# Side-chain replacements in a minibinder against a bacterial polymerase nucleotidyl transferase domain-containing protein

The target is a bacterial polymerase nucleotidyl transferase domain-containing protein.

Target sequence: MAQIDPSVIKKASTALRVVSRLASVDGAYLFGSQVEGMSDPWSDIDLAVFVEDFEKWNLRDWVRASVEVQKEAGDDVEVHFFPATALRERDPAGFAAWILTHGVDMRVVANCALSS

Starting binder sequence: NRKAKLKARVERLFRQFLRRVASRAEDKEVRRKALKIARDALALLKARFAKLIEKAEDEDDEEKILEKILPELEDIEEVLFDFIDYKEEEKKKQ

Predicted complex (target, then binder):
Amino acid sequence: MAQIDPSVIKKASTALRVVSRLASVDGAYLFGSQVEGMSDPWSDIDLAVFVEDFEKWNLRDWVRASVEVQKEAGDDVEVHFFPATALRERDPAGFAAWILTHGVDMRVVANCALSS
Amino acid sequence: NRKAKLKARVERLFRQFLRRVASRAEDKEVRRKALKIARDALALLKARFAKLIEKAEDEDDEEKILEKILPELEDIEEVLFDFIDYKEEEKKKQ
């Protein structure tokens, strides 16, 4: 299995820290081409972030989080937000469940402190 | 036909919003980044109101939908303009 590029982990960790300052994050997973070993080094970084009370976010909250990630982590990190309940109530046909099965847990690779 | 007219009004508001965002940015790269966020935000907004638009039966329903959409556009416009201004100032310092 190909190792994930340390620069990818650094950028994803930065994005996670940004989101963690704005919201309570219960989990974060890398997925997509960077994880599947089918990427080139120019591919976007896909980060799934599972947020408590995400269903209560208004559009301003979403836009704010998105712009803050771009300010600090860069525009090659694409953050995908999911409700934290998707960690606990996994729909096996859902995209979030696929990420949880095939993605890489940020706690394992980045040793990141998640919110709380 | 009335539903189609409401959809067209909402789409016109979205296009006008995108033009304002694009006009705010002088730098091509800043503009591209801001427009991507703006388009993604509009997709979320459109999804949120899709059912209400389909159920709209009269002019009162249409006005209620527009009264909810316009403040959302104004809120995200404010955040995006601040982002654009920040990124353009950042480039001037480099």
């Amino acid at each position: 299995m190909a190792q994930i590029d340390p620069s990818v982990i650094k950028k994803a960790s930065t994005a996670l820290r940004v989101v963690s300052r704005l919201a309570s994050v219960d989990g974060a997973y890398l997925f997509g081409s960077q994880v599947e070993g089918m990427s080139d080094p120019w591919s976007d970084i896909d980060l799934a972030v599972f947020v408590e009370d995400f269903e209560k976010w208004n559009l301003r909250d979403w836009v704010r989080a998105s712009v803050e990630v771009q300010k600090e982590a860069g525009d090659d990190v694409e953050v995908h937000f999911f409700p934290a309940t998707a960690l606990r109530e996994r729909d096996p046909a859902g995209f979030a469940a696929w990420i949880l099965t095939h993605g890489v847990d940020m706690r394992v690779v980045a040793n990141c402190a998640l919110s709380s | 036909n009335r539903k189609a007219k409401l959809k067209a009004r909402v789409e016109r508001l979205f296009r006008q919003f995108l033009r304002r965002v694009a006009s705010r940015a002088e730098d091509k790269e800043v503009r591209r980044k801001a427009l991507k966020i703006a388009r993604d935000a509009l997709a979320l907004l459109k999804a949120r109101f899709a059912k209400l638009i389909e159920k709209a039966e009269d002019e009162d329903d249409e006005e209620k939908i527009l009264e909810k959409i316009l403040p959302e556009l104004e809120d995200i416009e404010e955040v995006l303009f601040d982002f654009i201004d920040y990124k353009e100032e950042e480039k001037k310092k480099q």

All structures and binding effects described here are computed predictions, and none has been measured.

## Along the binder's helix 3

The first variant carries K87→L in the binder and is predicted to bind far better than the starting design. K87, on helix 3, only grazes target Q70, and leucine makes no lasting contact with the target, so the contacts do not explain the gain. Leucine may favor the helix, or remove a positive charge from the neighborhood of target K71. This variant becomes the template, the best design so far, on which new replacements are made and against which they are compared.

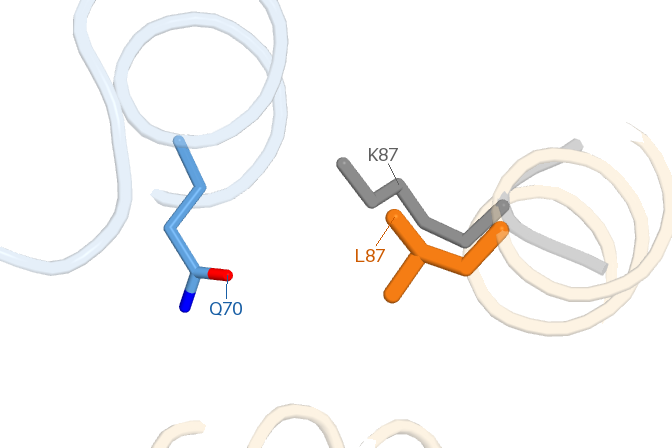
Binder K87→L beside target Q70, with the old side chain in gray, the new one in orange and target residues in blue. Here and below, any dashes link polar atoms that lie close in one sampled model; the text goes by what most predictions agree on, which may be fewer bonds.

With A41→M + D75→E, predicted binding is greatly reduced. In the template, binder A41 on helix 2 sits against target L59 and W62, while binder D75 on helix 3 rests on target R60. The variant cannot be placed reliably on the target. Methionine may be too large for the space alanine occupies, but the two effects cannot be separated, and neither replacement is kept.

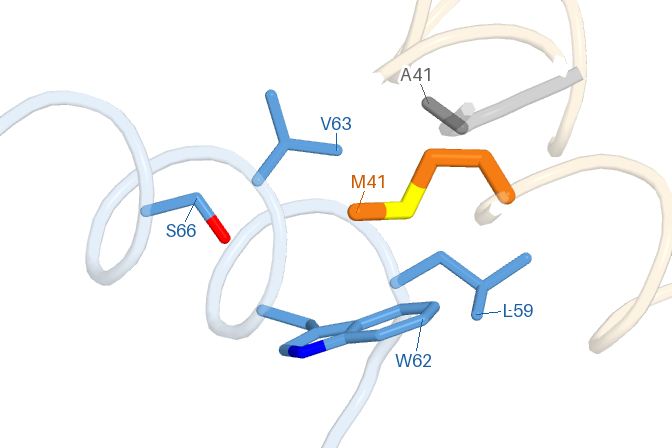
Binder A41→M, with target L59, W62, V63 and S66.

The F83→R variant is predicted to bind much worse. The ring of binder F83 lies across target V67, Q70 and K71, and with arginine there the model finds no convincing bound arrangement. Trading a flat, nonpolar surface for a flexible positive side chain next to a target lysine is a likely cause.

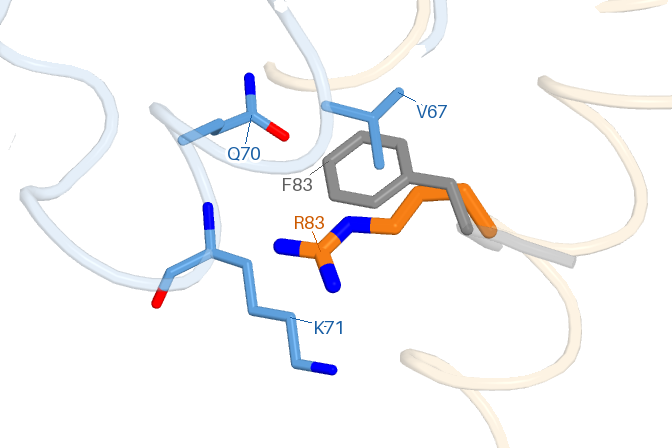
Binder F83→R, with target V67, Q70 and K71.

F83→I also reduces predicted binding sharply. Again the binder's placement becomes uncertain, although isoleucine is nonpolar. Hydrophobicity alone therefore seems insufficient: a short, branched side chain probably cannot cover target V67, Q70 and K71 as a ring does. The template keeps F83.

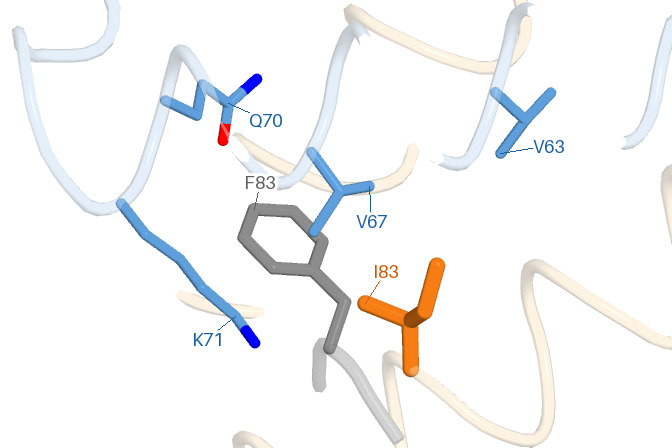
Binder F83→I, with target V63, V67, Q70 and K71.

Predicted binding falls steeply with L80→D. Binder L80 nestles against target V63, whereas aspartate holds no stable contact. Binder I37 also leaves target S66, and a new salt bridge from binder D75 to target R60 does not compensate. A short, charged side chain is probably a poor match for this nonpolar spot, and L80 stays.

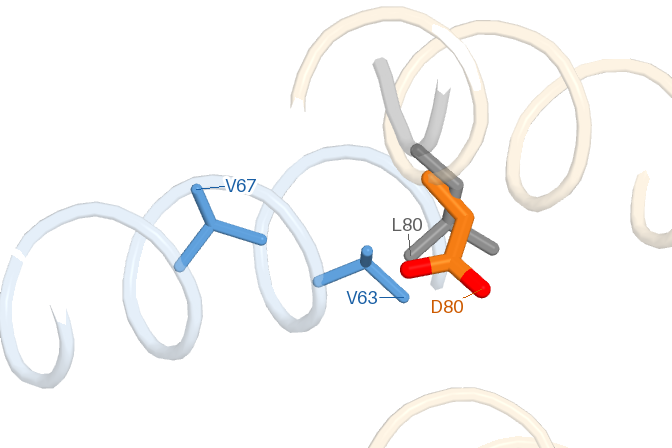
Binder L80→D, with target V63 and V67.

V79→I leaves predicted binding essentially unchanged. Valine and isoleucine at this binder position both meet target R60, V63 and R64. The site appears to have room for an extra carbon without rewarding it, so the template retains valine.

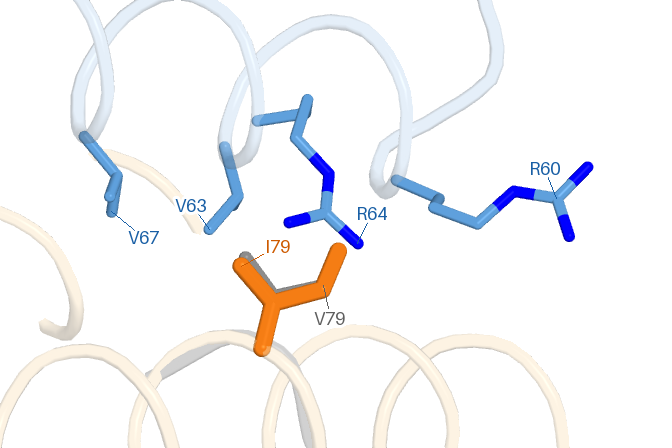
Binder V79→I, with target R60, V63, R64 and V67.

The variant with D60→E + F83→Y is predicted to bind better. Binder position 60 has no regular contact with the target as either acid. Y83 preserves the ring's contacts with target V67, Q70 and K71 and adds a hydrogen bond to Q70. On helix 2, binder K33 gains a hydrogen bond involving backbone with target Q70, and binder K36 gains a salt bridge to target D44 and a hydrogen bond to the backbone of target D75. Tyrosine is a plausible source of the gain, but neither replacement is tested alone. Both enter the template.

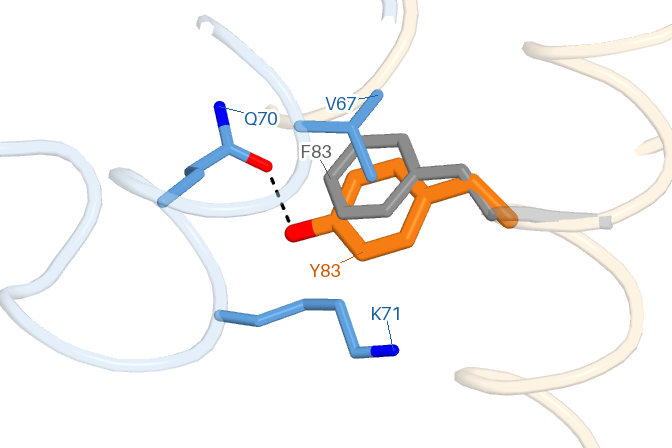
Binder F83→Y, with target V67, Q70 and K71.

## Along the binder's helix 2

With L44→I, predicted binding stays about the same. Isoleucine lies against target L59 and W62, as the binder's leucine does. The salt bridge from binder K36 to target D44 disappears at no evident cost, which suggests that this pairing is dispensable on its own. The replacement is not adopted.

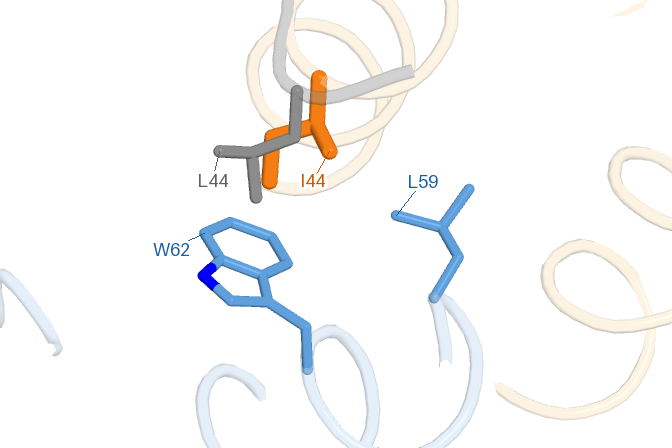
Binder L44→I, with target L59 and W62.

Predicted binding is likewise unchanged by L44→Q. Glutamine is polar, yet it maintains the contacts with target L59 and W62. Binder position 44 may be exposed enough for the carbon stem to touch the target while the amide reaches water. The template keeps leucine.

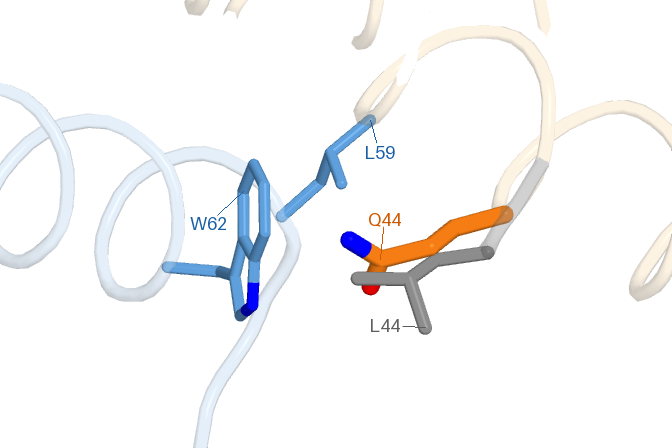
Binder L44→Q, with target L59 and W62.

The K33→Q + L44→P variant is predicted to bind far worse. Binder K33 lies along target Q70 and D75, but glutamine only skims them and loses the hydrogen bond to Q70. P44 just brushes target L59 and no longer reaches W62. Binder Y83 also loses its close fit against target Q70, and binder K36 its salt bridge to target D44. Proline lacks the backbone NH that a helix needs and may distort helix 2, though the lost lysine could matter too. Both replacements are discarded.

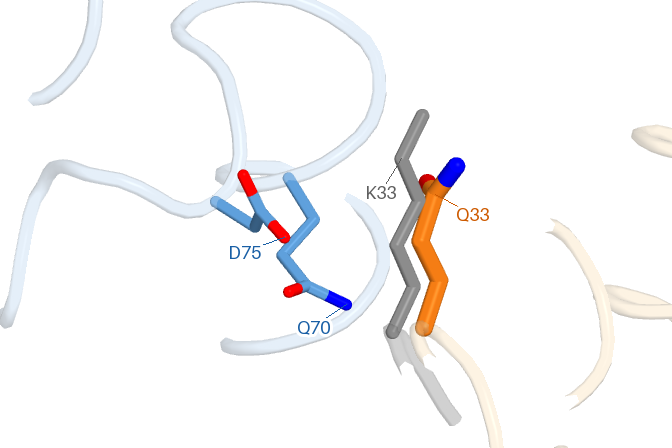
Binder K33→Q, with target Q70 and D75.

Reversing a charge with K36→E greatly reduces predicted binding. In the template, binder K36 forms salt bridges with target D44 and E78 and a hydrogen bond to the backbone of target D75. Glutamate gives these up and brings its own negative charge close to target D75. Attraction to this acidic patch probably turns into repulsion, and K36 stays.

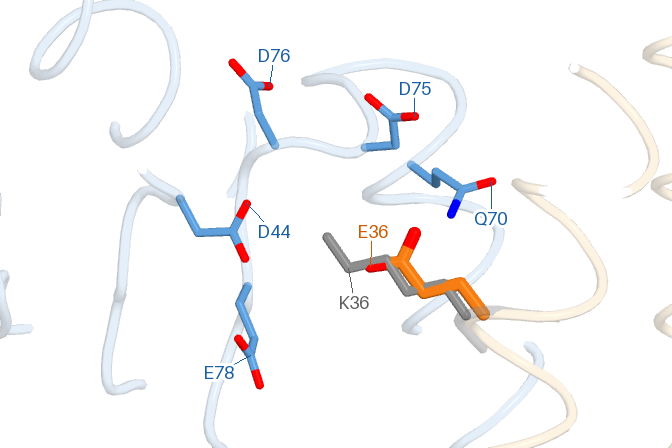
Binder K36→E, with target D44, Q70, D75, D76 and E78.

## Around target R60 and D75

I76→T is predicted to bind worse. Like the binder's isoleucine, threonine touches target L59 and V63, and it adds a hydrogen bond to the backbone of target R60. Binder I37, R48 and E72 pick up contacts with target V63, W57 and N58, respectively. However, binder K36 loses its bonds to target D44 and D75, and binder L44 leaves target L59. The smaller, polar side chain may let the binder settle in a less favorable position, so new contacts need not mean progress. I76 is retained.

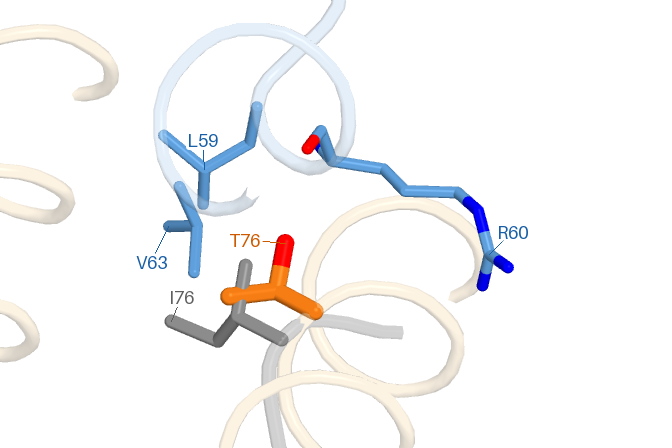
Binder I76→T, with target L59, R60 and V63.

With D75→A + V79→N, predicted binding is much reduced. Binder D75 makes a hydrogen bond involving backbone with target R60, while alanine has no persistent contact. N79 still touches target V63 but, unlike the binder's valine, misses R60 and R64. Binder K36 also loses its hydrogen bond to the backbone of target D75. Both replacements loosen the hold on target R60, so either could be responsible, and neither is carried forward.

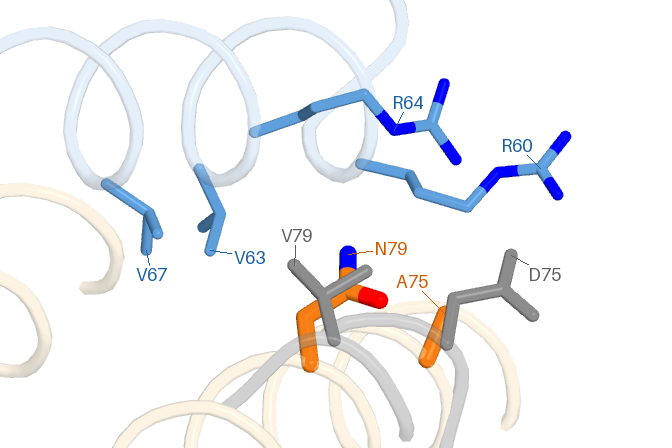
Binder V79→N and D75→A, with target R60, V63, R64 and V67.

The E29→K variant is predicted to bind worse. Binder E29, on helix 2, sits near the like charge of target D75, so a lysine might seem a better partner. Yet K29 forms no lasting contact, and binder K36 loses its bonds to target D44 and D75. The contacts leave the cause unclear, although added positive charge near binder R32 and K33 could unsettle the helix. The template keeps E29.

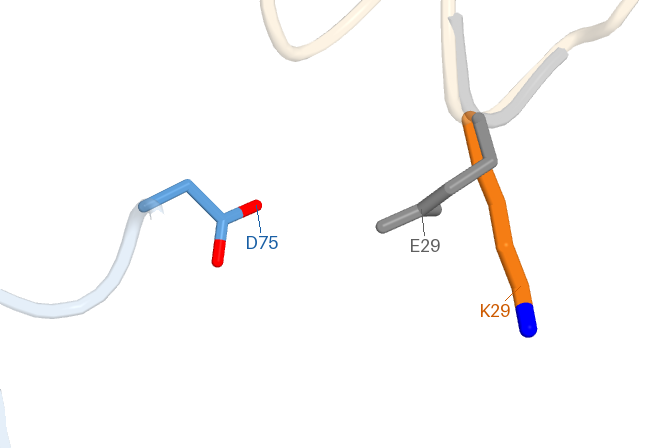
Binder E29→K, with target D75.

## From target V63 and Q70 to the neighboring strand

Predicted binding is far lower with Y83→M. Methionine keeps the contact with target V67 but gives up Q70 and K71, including the hydrogen bond to Q70. Binder K33 also loses its hydrogen bond to target Q70, and binder K36 its bonds to target D44 and D75. Together with the arginine and isoleucine variants, this points to a need for an aromatic ring at binder position 83, and tyrosine stays.

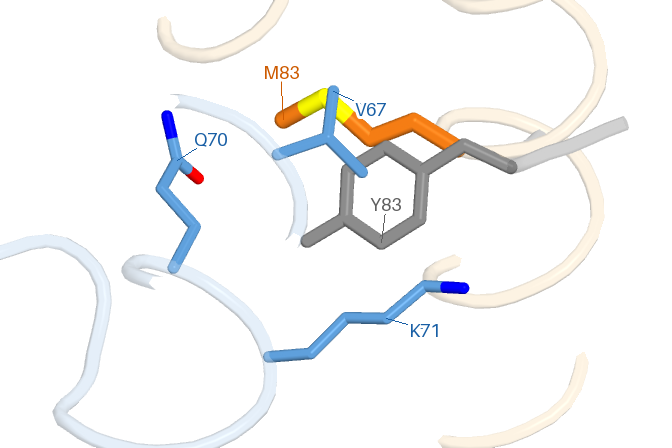
Binder Y83→M, with target V67, Q70 and K71.

I37→V reduces predicted binding. Binder I37, on helix 2, fits against target S66, V67 and Q70, whereas valine makes only glancing contacts with W62, V63, V67 and Q70. Binder K33 comes away from target Q70, and binder K36 loses its salt bridge to target D44. Isoleucine's extra carbon seems necessary to fill this space, so the template is left as it is.

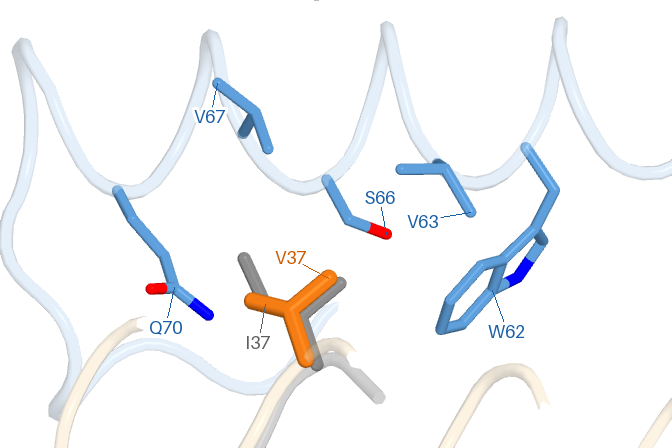
Binder I37→V, with target W62, V63, S66, V67 and Q70.

The L80→T variant is predicted to bind much worse. Threonine scarcely reaches target V63, against which the binder's leucine fits closely. Binder I37 again leaves target S66, and binder K36 loses its bonds to target D44 and D75. Since neutral threonine and charged aspartate both do poorly, the position probably needs leucine's length and nonpolar surface. L80 is kept.

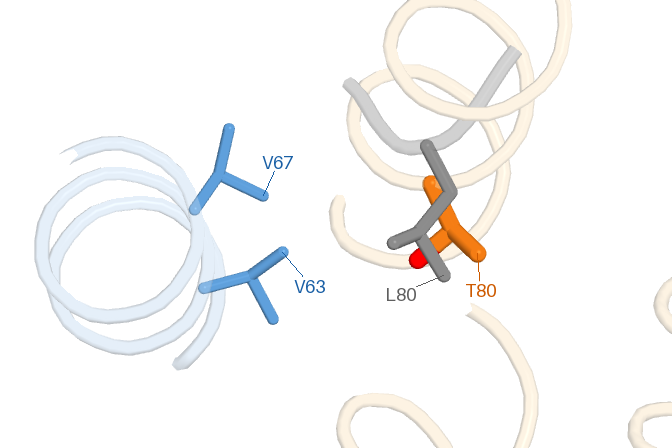
Binder L80→T, with target V63 and V67.

D40→R improves predicted binding. Binder D40, on helix 2, touches target W62 but places a negative charge near target E78. Arginine keeps the W62 contact, lies along E78 and forms a salt bridge with it, and donates a hydrogen bond to the backbone of target V79. Its length and positive charge apparently turn a repulsion into an attachment to the target's strand. This variant becomes the template.

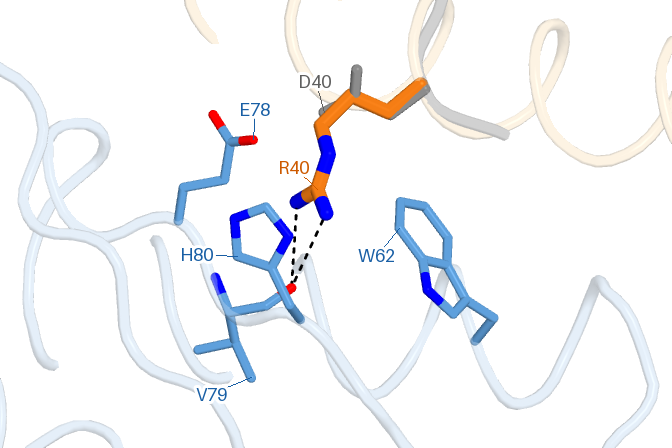
Binder D40→R, with target W62, E78, V79 and H80.

## What the target wants from a binder

The best design overall carries D40→R + D60→E + F83→Y + K87→L. It is predicted to bind far better than the starting design, and its interface is modelled with confidence.

Final binder sequence: NRKAKLKARVERLFRQFLRRVASRAEDKEVRRKALKIARRALALLKARFAKLIEKAEDEEDEEKILEKILPELEDIEEVLFDYIDYLEEEKKKQ

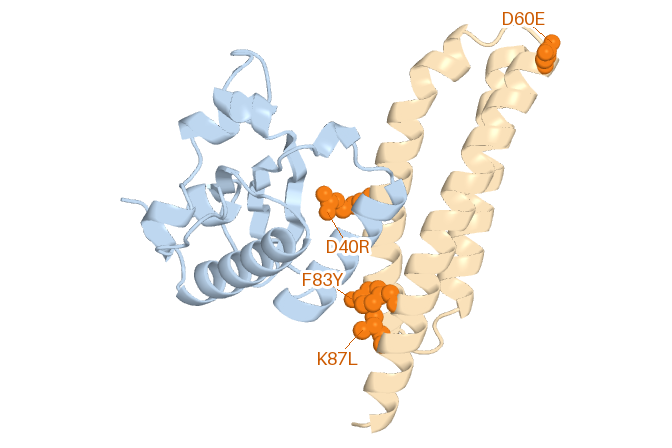
The whole final complex, with the target in pale blue, the binder in pale orange and the side chains that differ from the start as orange spheres.

The predictions favor close, nonpolar coverage of the target helix bearing L59, W62, V63 and V67. Binder I37, I76 and L80 supply much of it, and smaller or more polar side chains do worse at these positions. Binder position 83 favors an aromatic ring across target V67, Q70 and K71, with tyrosine adding a hydrogen bond. There is more freedom at binder position 79, which accepts valine or isoleucine, and at position 44, which accepts leucine, isoleucine or glutamine.

Around this core, the predictions favor complementary charges. Long, positive side chains at binder positions 36 and 40 suit the acidic patch of target D44, D75 and E78, and binder R32 and K33 also engage target D75. Binder D75 and E78 meet target R60 in the model, though neither is tested alone. Leucine is favored over lysine at binder position 87, despite making no lasting contact.

The predictions argue against acids at binder positions 36, 40 and 80, non-aromatic side chains at 83, and lysine at 29. Methionine at 41, proline at 44 and asparagine at 79 also deserve caution, although each appears only alongside a second replacement.